# Reading a nanobody interface on a ubiquitin-like domain-containing protein

The starting design is a 114-residue nanobody that sits against a ubiquitin-like domain-containing protein from Lymnaeoidea.

Target sequence: MMSGDAVRYCRIEFHCQINQRTISLHQADCGTLTRIMNLKKDLENVFGLPPDQQEWYIREIQLHNEQNLQYYGIKDNSGNRNPFKIFVKNR

Starting design: QVQLVESGGGLVQAGGSLRLSCAASGSLFDLKLLGWYRQAPGKQRELVAAISRHDLIIYADSVKGRFTLSRDNAKNTVYLQMNSLKPEDTAVYYCNVVLRPSYWGQGTQVTVSS

Folding the sequences together gives this model.
Amino acid sequence: MMSGDAVRYCRIEFHCQINQRTISLHQADCGTLTRIMNLKKDLENVFGLPPDQQEWYIREIQLHNEQNLQYYGIKDNSGNRNPFKIFVKNR
Amino acid sequence: QVQLVESGGGLVQAGGSLRLSCAASGSLFDLKLLGWYRQAPGKQRELVAAISRHDLIIYADSVKGRFTLSRDNAKNTVYLQMNSLKPEDTAVYYCNVVLRPSYWGQGTQVTVSS
Repeated sequence: MMSGDAVRYCRIEFHCQINQRTISLHQADCGTLTRIMNLKKDLENVFGLPPDQQEWYIREIQLHNEQNLQYYGIKDNSGNRNPFKIFVKNR
Repeated sequence: QVQLVESGGGLVQAGGSLRLSCAASGSLFDLKLLGWYRQAPGKQRELVAAISRHDLIIYADSVKGRFTLSRDNAKNTVYLQMNSLKPEDTAVYYCNVVLRPSYWGQGTQVTVSS
């Protein structure tokens, strides 16, 4: 999908804890302006959780569905190579 | 019906690179999720990388940091750039759309020699 500028991606590690199991994606590239709800929808089958049961956190800050990663200061990190870590908890 | 044709495989030495192409004969915009899979002899087909319509790209742990998936909407094509190839990457690689899992093309052979 074309906008007017190239999509800016950030590299994310996801760690989803369901009971005593952890499902990890150690490399995901997420558009920084994509709504978090849409990312949750894309990952529903990966985590086995519908979007309304996925709570996303960076450290202790919860990421809300109507925002994007850039809103939380998660920017293009292609030059840094260290991924941001998002923890997903089952609700 | 959308047809997906894989190409770009070949023989390469370990540490080498290849770029695979998945060309669609129909519109990629109507597709929800497009993925590259691979199947080594005697093993089940496994997902390697996938790209969504919402600008999400995911990768299997086994290819972390080595493979890059991209999409060219003007050419209706998805590319898998494979760097730092290992003998364990030897497989037939397939491109497929999750919405229609029963269709599989011929695939493209990737052989990585040690």

All structures and effects here come from computation rather than measurement, so real binding may differ. Numbering is sequential along each chain, not by an antibody scheme.

In the binder's CDR2 loop, Asp55, Ile57 and Tyr59 pair backbone to backbone with target Gly31, Asp29 and Gln27. Binder Ser52 and His54 hydrogen-bond to Asp42 on a target helix, where binder Leu56 also rests. Framework residues Asp61, Lys64 and Gly65 meet target His26 and Gln27.

Each round mutates the best design so far, called the reference.

## Round 1: R100S

If the reference acquires R100S, which way is binding predicted to move?

Result: Probably nowhere, and the reference is kept. Neither arginine nor serine at this CDR3 position makes steady contact with the target.

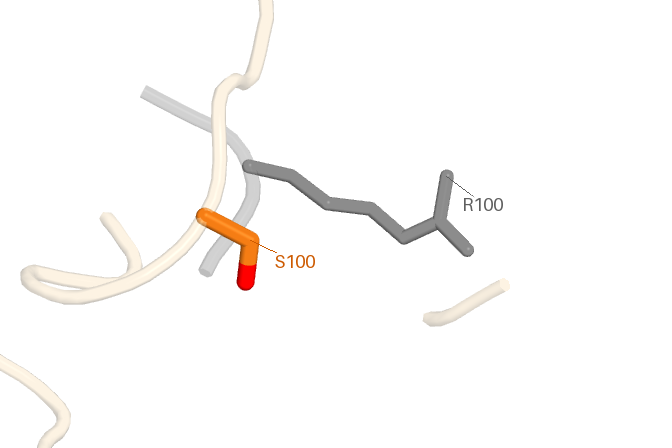
R100S, with the old binder laid onto the new pose, the old side chain gray and the new orange; target residues, otherwise blue, are too distant to draw. Each close-up shows one of several predicted models, with close polar atoms joined by dashes; the text goes by what most predictions agree on, which may be fewer bonds.

## Round 2: R53S

Can you say what R53S does to predicted affinity?

Result: Leaves it about unchanged, and the mutation is not kept. Neither side chain steadily engages the target. Binder Asp61 loses its contacts with target His26, apparently at little cost.

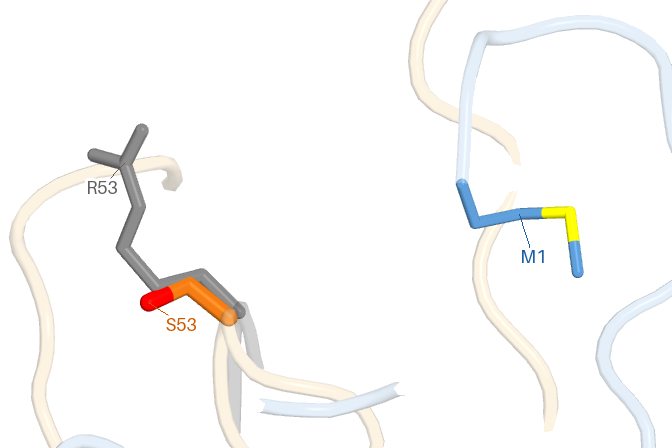
R53S with target Met1.

## Round 3: S52H and R53Y

Weaker or stronger in the model: the binder with S52H and R53Y?

Result: Much weaker, as modelled, so both are dropped. Binder Ser52 hydrogen-bonds to target Asp42 in the reference, while Arg53 has no steady partner. The variant cannot be placed reliably. Histidine may crowd target Asp42, but either mutation could be responsible.

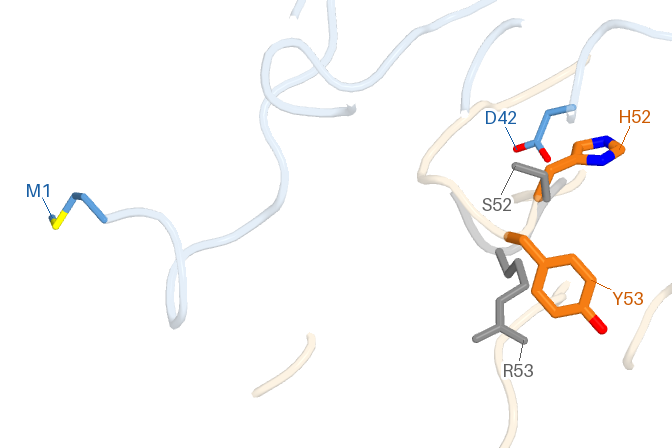
S52H and R53Y with target Met1 and Asp42.

## Round 4: L56K

True or false: L56K is expected to favor binding.

Result: False; it is expected to disfavor binding greatly, and the reference stands. Binder Leu56 lies against target Leu39, Asp42 and Leu43. Lysine yields no trustworthy pose, plausibly because burying a charge beside two leucines is costly.

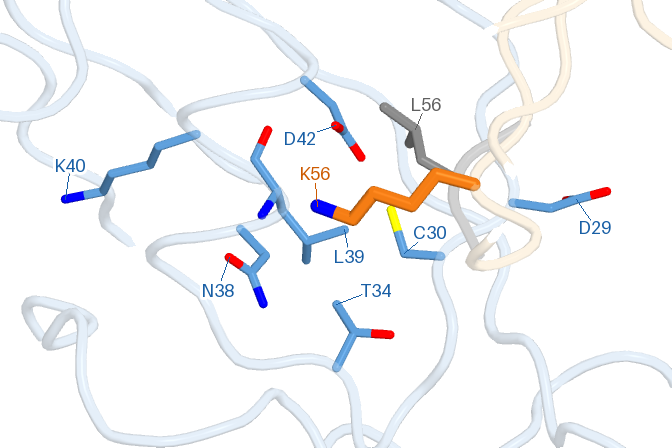
L56K laid onto the earlier pose, with target residues including Cys30, Leu39 and Asp42.

## Round 5: I58E

If I58E is made, does predicted binding suffer?

Result: Yes, severely, so isoleucine stays. Binder Ile58 only brushes target Leu25, Gln27, Ala28, Leu43 and Val46. The variant's placement is uncertain, but this mostly nonpolar patch probably offers a carboxylate little compensation for shedding water.

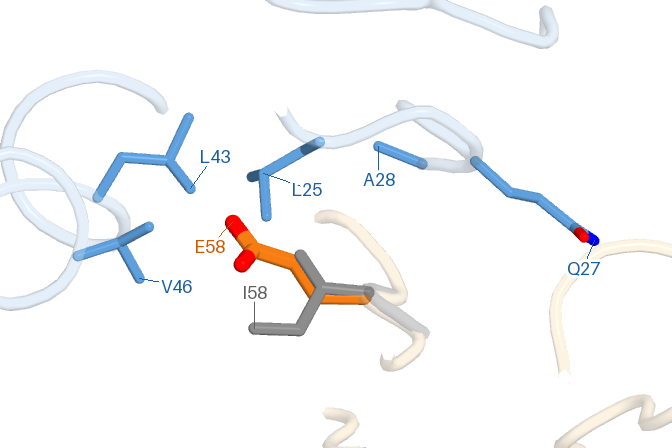
I58E laid onto the earlier pose, with target Leu25, Gln27, Ala28, Leu43 and Val46.

## Round 6: H54Y

What does H54Y do to the binder's computed affinity?

Result: Lowers it sharply, and the reference is retained. Binder His54 nestles against target Asn38 and Asp42, hydrogen-bonding to Asp42 and making a backbone hydrogen bond with Thr34. Tyrosine gives no dependable pose; its longer side chain may not reproduce that geometry.

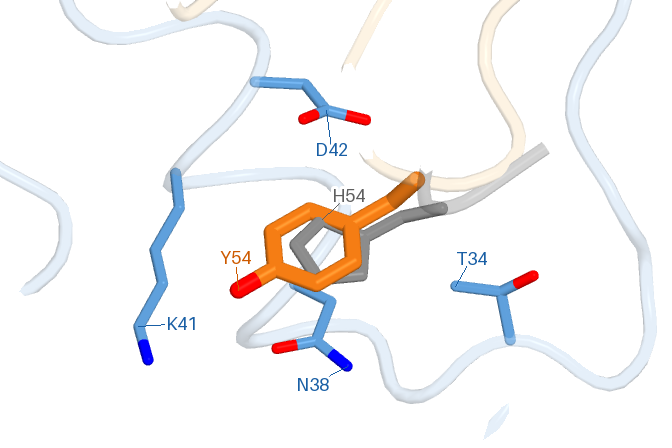
H54Y with target Thr34, Asn38, Lys41 and Asp42.

## Round 7: L33F

If the reference acquires L33F, which way does predicted binding move?

Result: Upward, by a large margin, and this becomes the reference. In CDR1, Leu33 has no steady contact, whereas Phe33 rests on target Asp42. Binder Ile57 also gains packing against target Asp29. The larger ring probably fills space beside the helix that leucine leaves open.

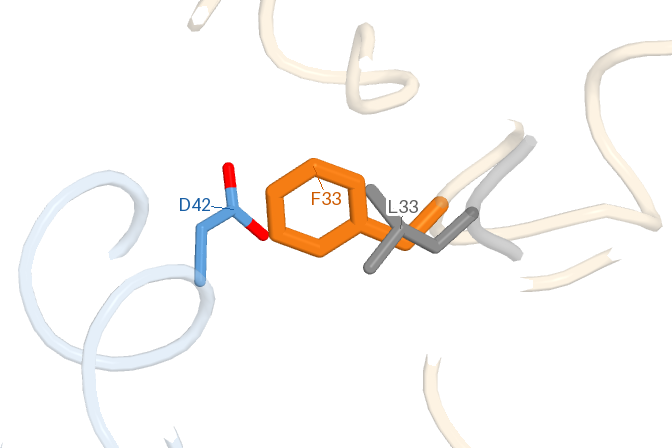
L33F with target Asp42.

## Round 8: L31F and F33L

Can you say what L31F with F33L does to expected affinity?

Result: Lowers it, so neither is kept. Binder position 31 has no steady contact with either side chain, and the restored Leu33 only grazes target Asp42. Losing the ring at position 33 is the likely cost, consistent with round 7.

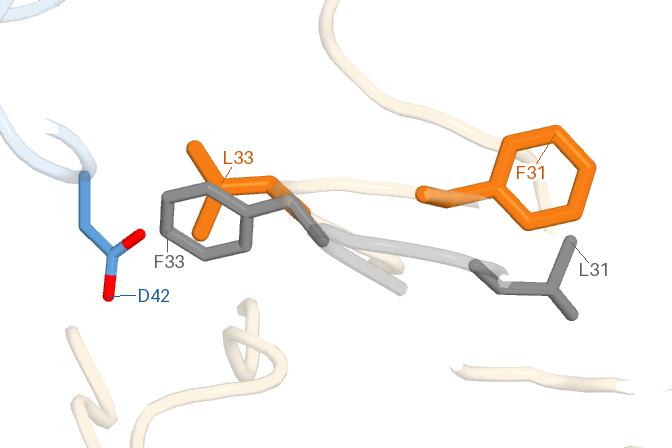
L31F and F33L with target Asp42.

## Round 9: L56F

Weaker or stronger in prediction: the binder with L56F?

Result: Far weaker, as predicted, and the reference holds. Binder Leu56 touches target Asp42 and Leu43; phenylalanine adds Phe14, Ala28, Cys30 and Leu39. However, binder Ile57 loses packing against target Asp29, and binder Tyr59 and Gly65 each lose a contact with target Gln27. The bulky ring may disturb the fit along the strand.

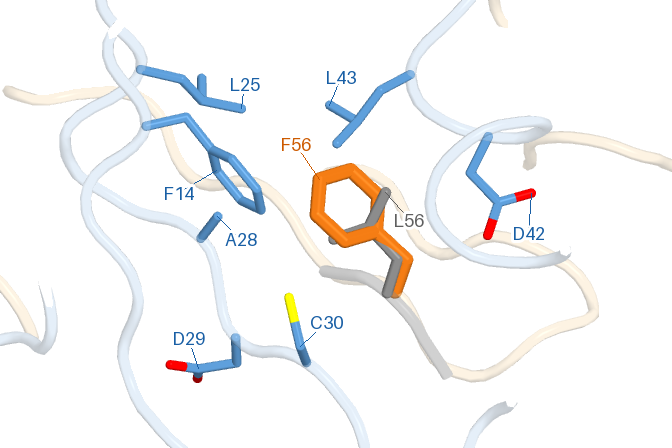
L56F with target residues including Phe14, Ala28, Cys30 and Leu43.

## Round 10: S52R

True or false: S52R is predicted to favor binding.

Result: False; predicted binding falls steeply, so serine stays. Arginine still touches target Asp42 but lacks serine's hydrogen bond. Although binder His54 and Leu56 gain contacts, Phe33 leaves target Asp42 and binder Tyr59 leaves target Gln27. The site seems to need a small side chain.

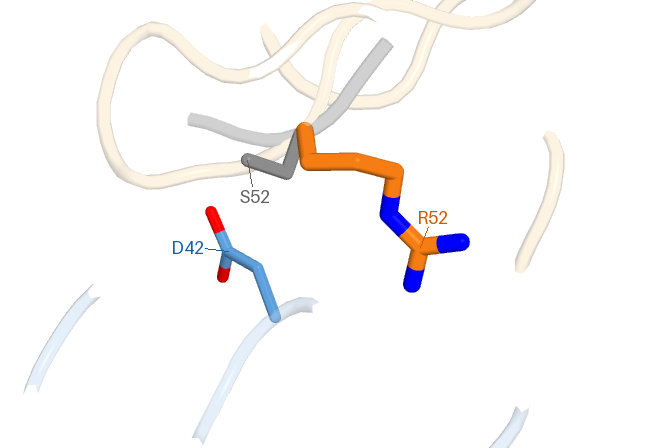
S52R with target Asp42.

## Round 11: P101R

If P101R is made, does modelled binding suffer?

Result: No, it improves, and the variant becomes the reference. Neither residue at this CDR3 position steadily touches the target. Binder Leu56 regains target Leu39, while binder Leu99 loses target Asn45. These indirect changes do not clearly explain the gain.

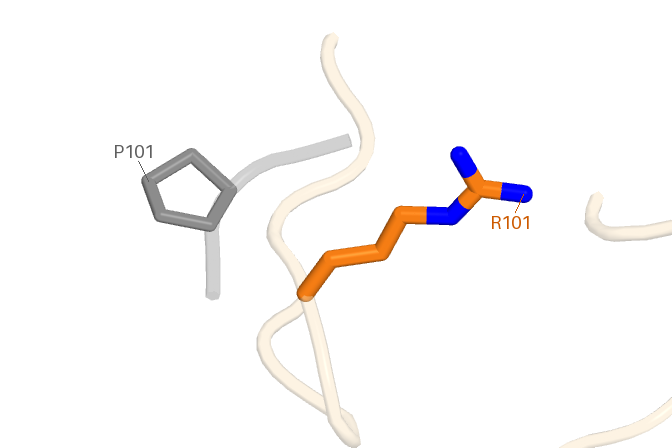
P101R, with the old binder laid onto the new pose and no target residue close enough to draw.

## Round 12: L28I and R100D

What do L28I and R100D do to predicted affinity?

Result: Raise it, and both enter the reference. Neither binder position, in CDR1 and CDR3 respectively, has a steady target contact before or after. The contacts offer no explanation, and neither mutation can be credited alone.

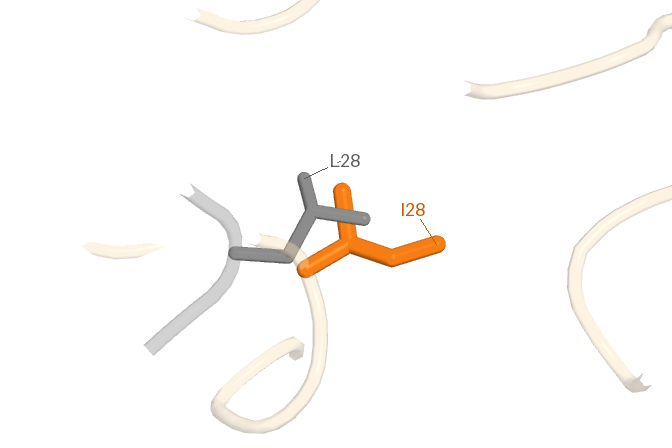
L28I, with no target residue near enough to show.

## Round 13: H54N and D55S

If the reference acquires H54N and D55S, where does expected binding go?

Result: Far downward, so both are discarded. In the reference, binder His54 engages target Thr34, Asn38 and Asp42, while binder Asp55 meets target Val7, Tyr9 and Gly31. The variant has no reliable pose. Smaller side chains may loosen both patches, but their effects cannot be separated.

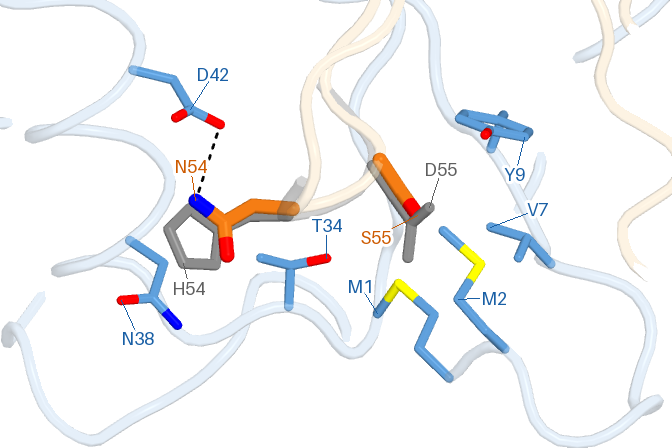
H54N and D55S with target residues including Val7, Tyr9, Thr34, Asn38 and Asp42.

## Round 14: I57E

Can you say what I57E does to computed affinity?

Result: Lowers it greatly, leaving the reference in place. Glutamate keeps the backbone bond to target Asp29 but loses isoleucine's packing against target Tyr9 and Asp29. The pose shifts: binder Tyr59 releases target Gln27, and binder Lys64 nears the like-charged target Arg11. Lost nonpolar surface and repulsion from target Asp29 may both contribute.

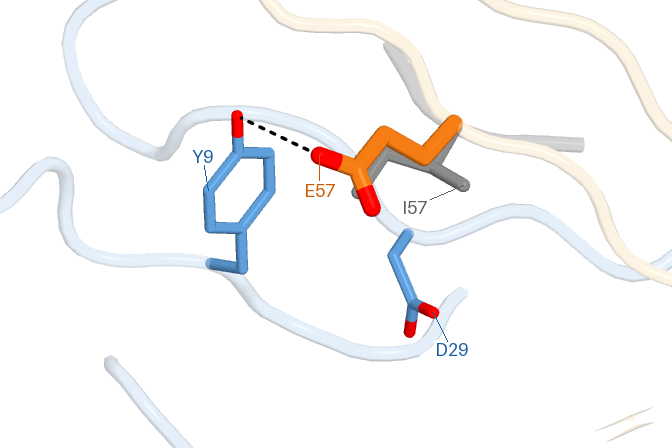
I57E with target Tyr9 and Asp29.

## Round 15: D55G

Weaker or stronger in the model: the binder with D55G?

Result: Weaker, as computed, so aspartate stays. Glycine gives up packing against target Val7 and Tyr9 and the backbone bond with Gly31. Neighboring contacts rearrange, with binder Ile57 also leaving target Tyr9. Glycine's flexibility and missing side chain probably loosen this part of CDR2.

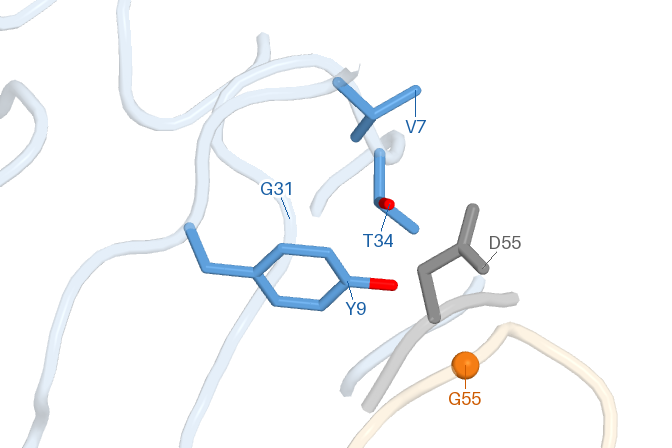
D55G with target Val7, Tyr9, Gly31 and Thr34.

## Round 16: R53K and L56I

True or false: R53K with L56I is expected to favor binding.

Result: False; the pair is expected to disfavor it and is dropped. Binder Lys53 just reaches target Asp42, where arginine has no steady contact. Binder Ile56 keeps target Leu39 and Leu43 and adds Cys30 and Asp42. Among other shifts, binder Phe33 trades target Asp42 for Val46, and binder His54 loses target Thr34. Isoleucine's branching may alter the fit, though neither mutation is isolated.

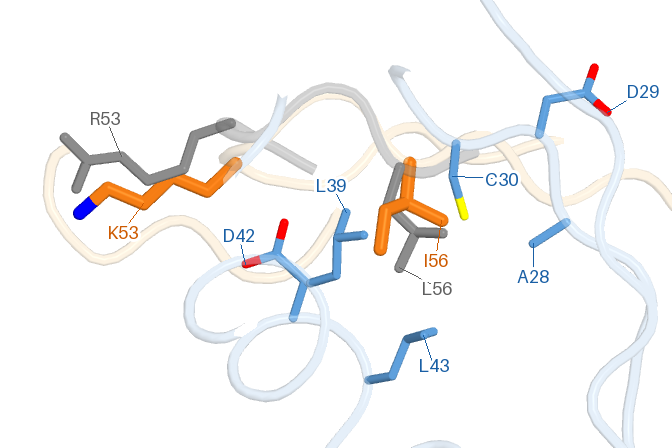
R53K and L56I with target residues including Cys30, Leu39, Asp42 and Leu43.

## Round 17: H54S

If H54S is made, does predicted binding suffer?

Result: Yes, heavily, and histidine is retained. The variant cannot be positioned with confidence. Serine can hydrogen-bond but is probably too short to replace histidine against target Asn38 and Asp42. Together with H54Y, this suggests that shape matters as well as polarity.

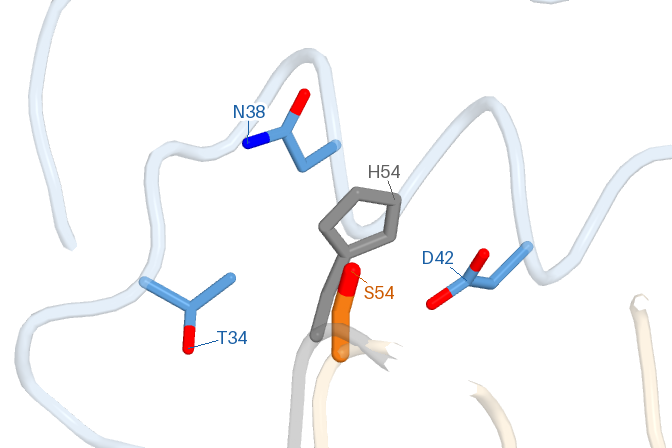
H54S with target Thr34, Asn38 and Asp42.

## Round 18: D55N and I57A

What do D55N and I57A do to modelled affinity?

Result: Lower it greatly, and neither is adopted. Binder Asn55 preserves aspartate's contacts. Ala57 keeps its backbone bond but loses packing against target Tyr9 and Asp29, while binder Ile58 and Tyr59 release target Leu25 and Gln27. The resemblance to I57E points toward position 57, without excluding a cost from D55N.

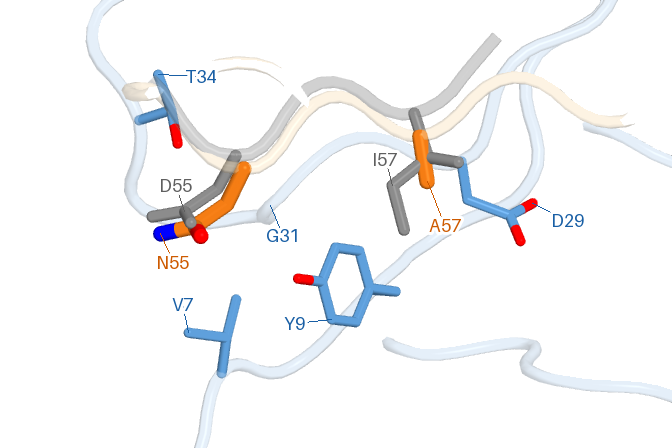
D55N and I57A with target Val7, Tyr9, Asp29, Gly31 and Thr34.

## What this target wants from a binder

The best design carries L28I, L33F, R100D and P101R. Its interface is modelled with confidence, and its predicted binding is far better than the start's.

Final design: QVQLVESGGGLVQAGGSLRLSCAASGSIFDLKFLGWYRQAPGKQRELVAAISRHDLIIYADSVKGRFTLSRDNAKNTVYLQMNSLKPEDTAVYYCNVVLDRSYWGQGTQVTVSS

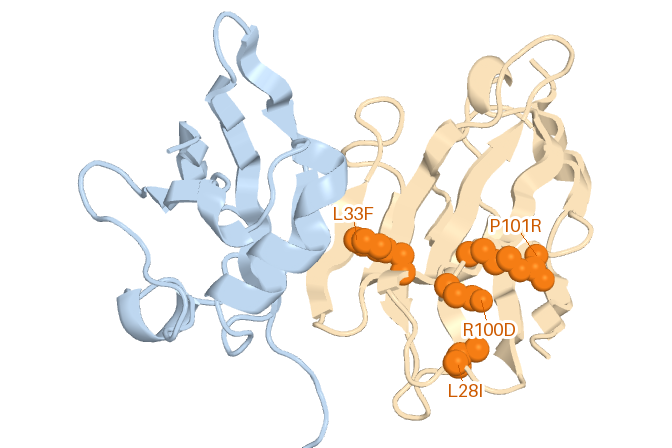
The final complex, with the target pale blue, the binder pale orange and side chains that differ from the start as orange spheres.

The predictions favor a CDR2 whose backbone pairs with the target strand through binder positions 55, 57 and 59. Around target Asp42, they favor a small hydrogen-bonding serine at binder position 52, histidine at 54 and a phenylalanine ring at 33.

They also favor aliphatic side chains along CDR2: Leu56 against target Leu39 and Leu43, Ile57 against target Tyr9, and Ile58 against target Leu25. Binder Asp55 adds packing against target Val7 and Tyr9. Binder Arg101 and the Ile28–Asp100 combination help for reasons the contacts do not reveal.

The predictions argue against bulk at binder position 52, replacing His54, glycine at 55, lysine or phenylalanine at 56, and glutamate at 57 or 58. Extra contacts at one position appear to be a poor trade when they loosen the fit along the target strand.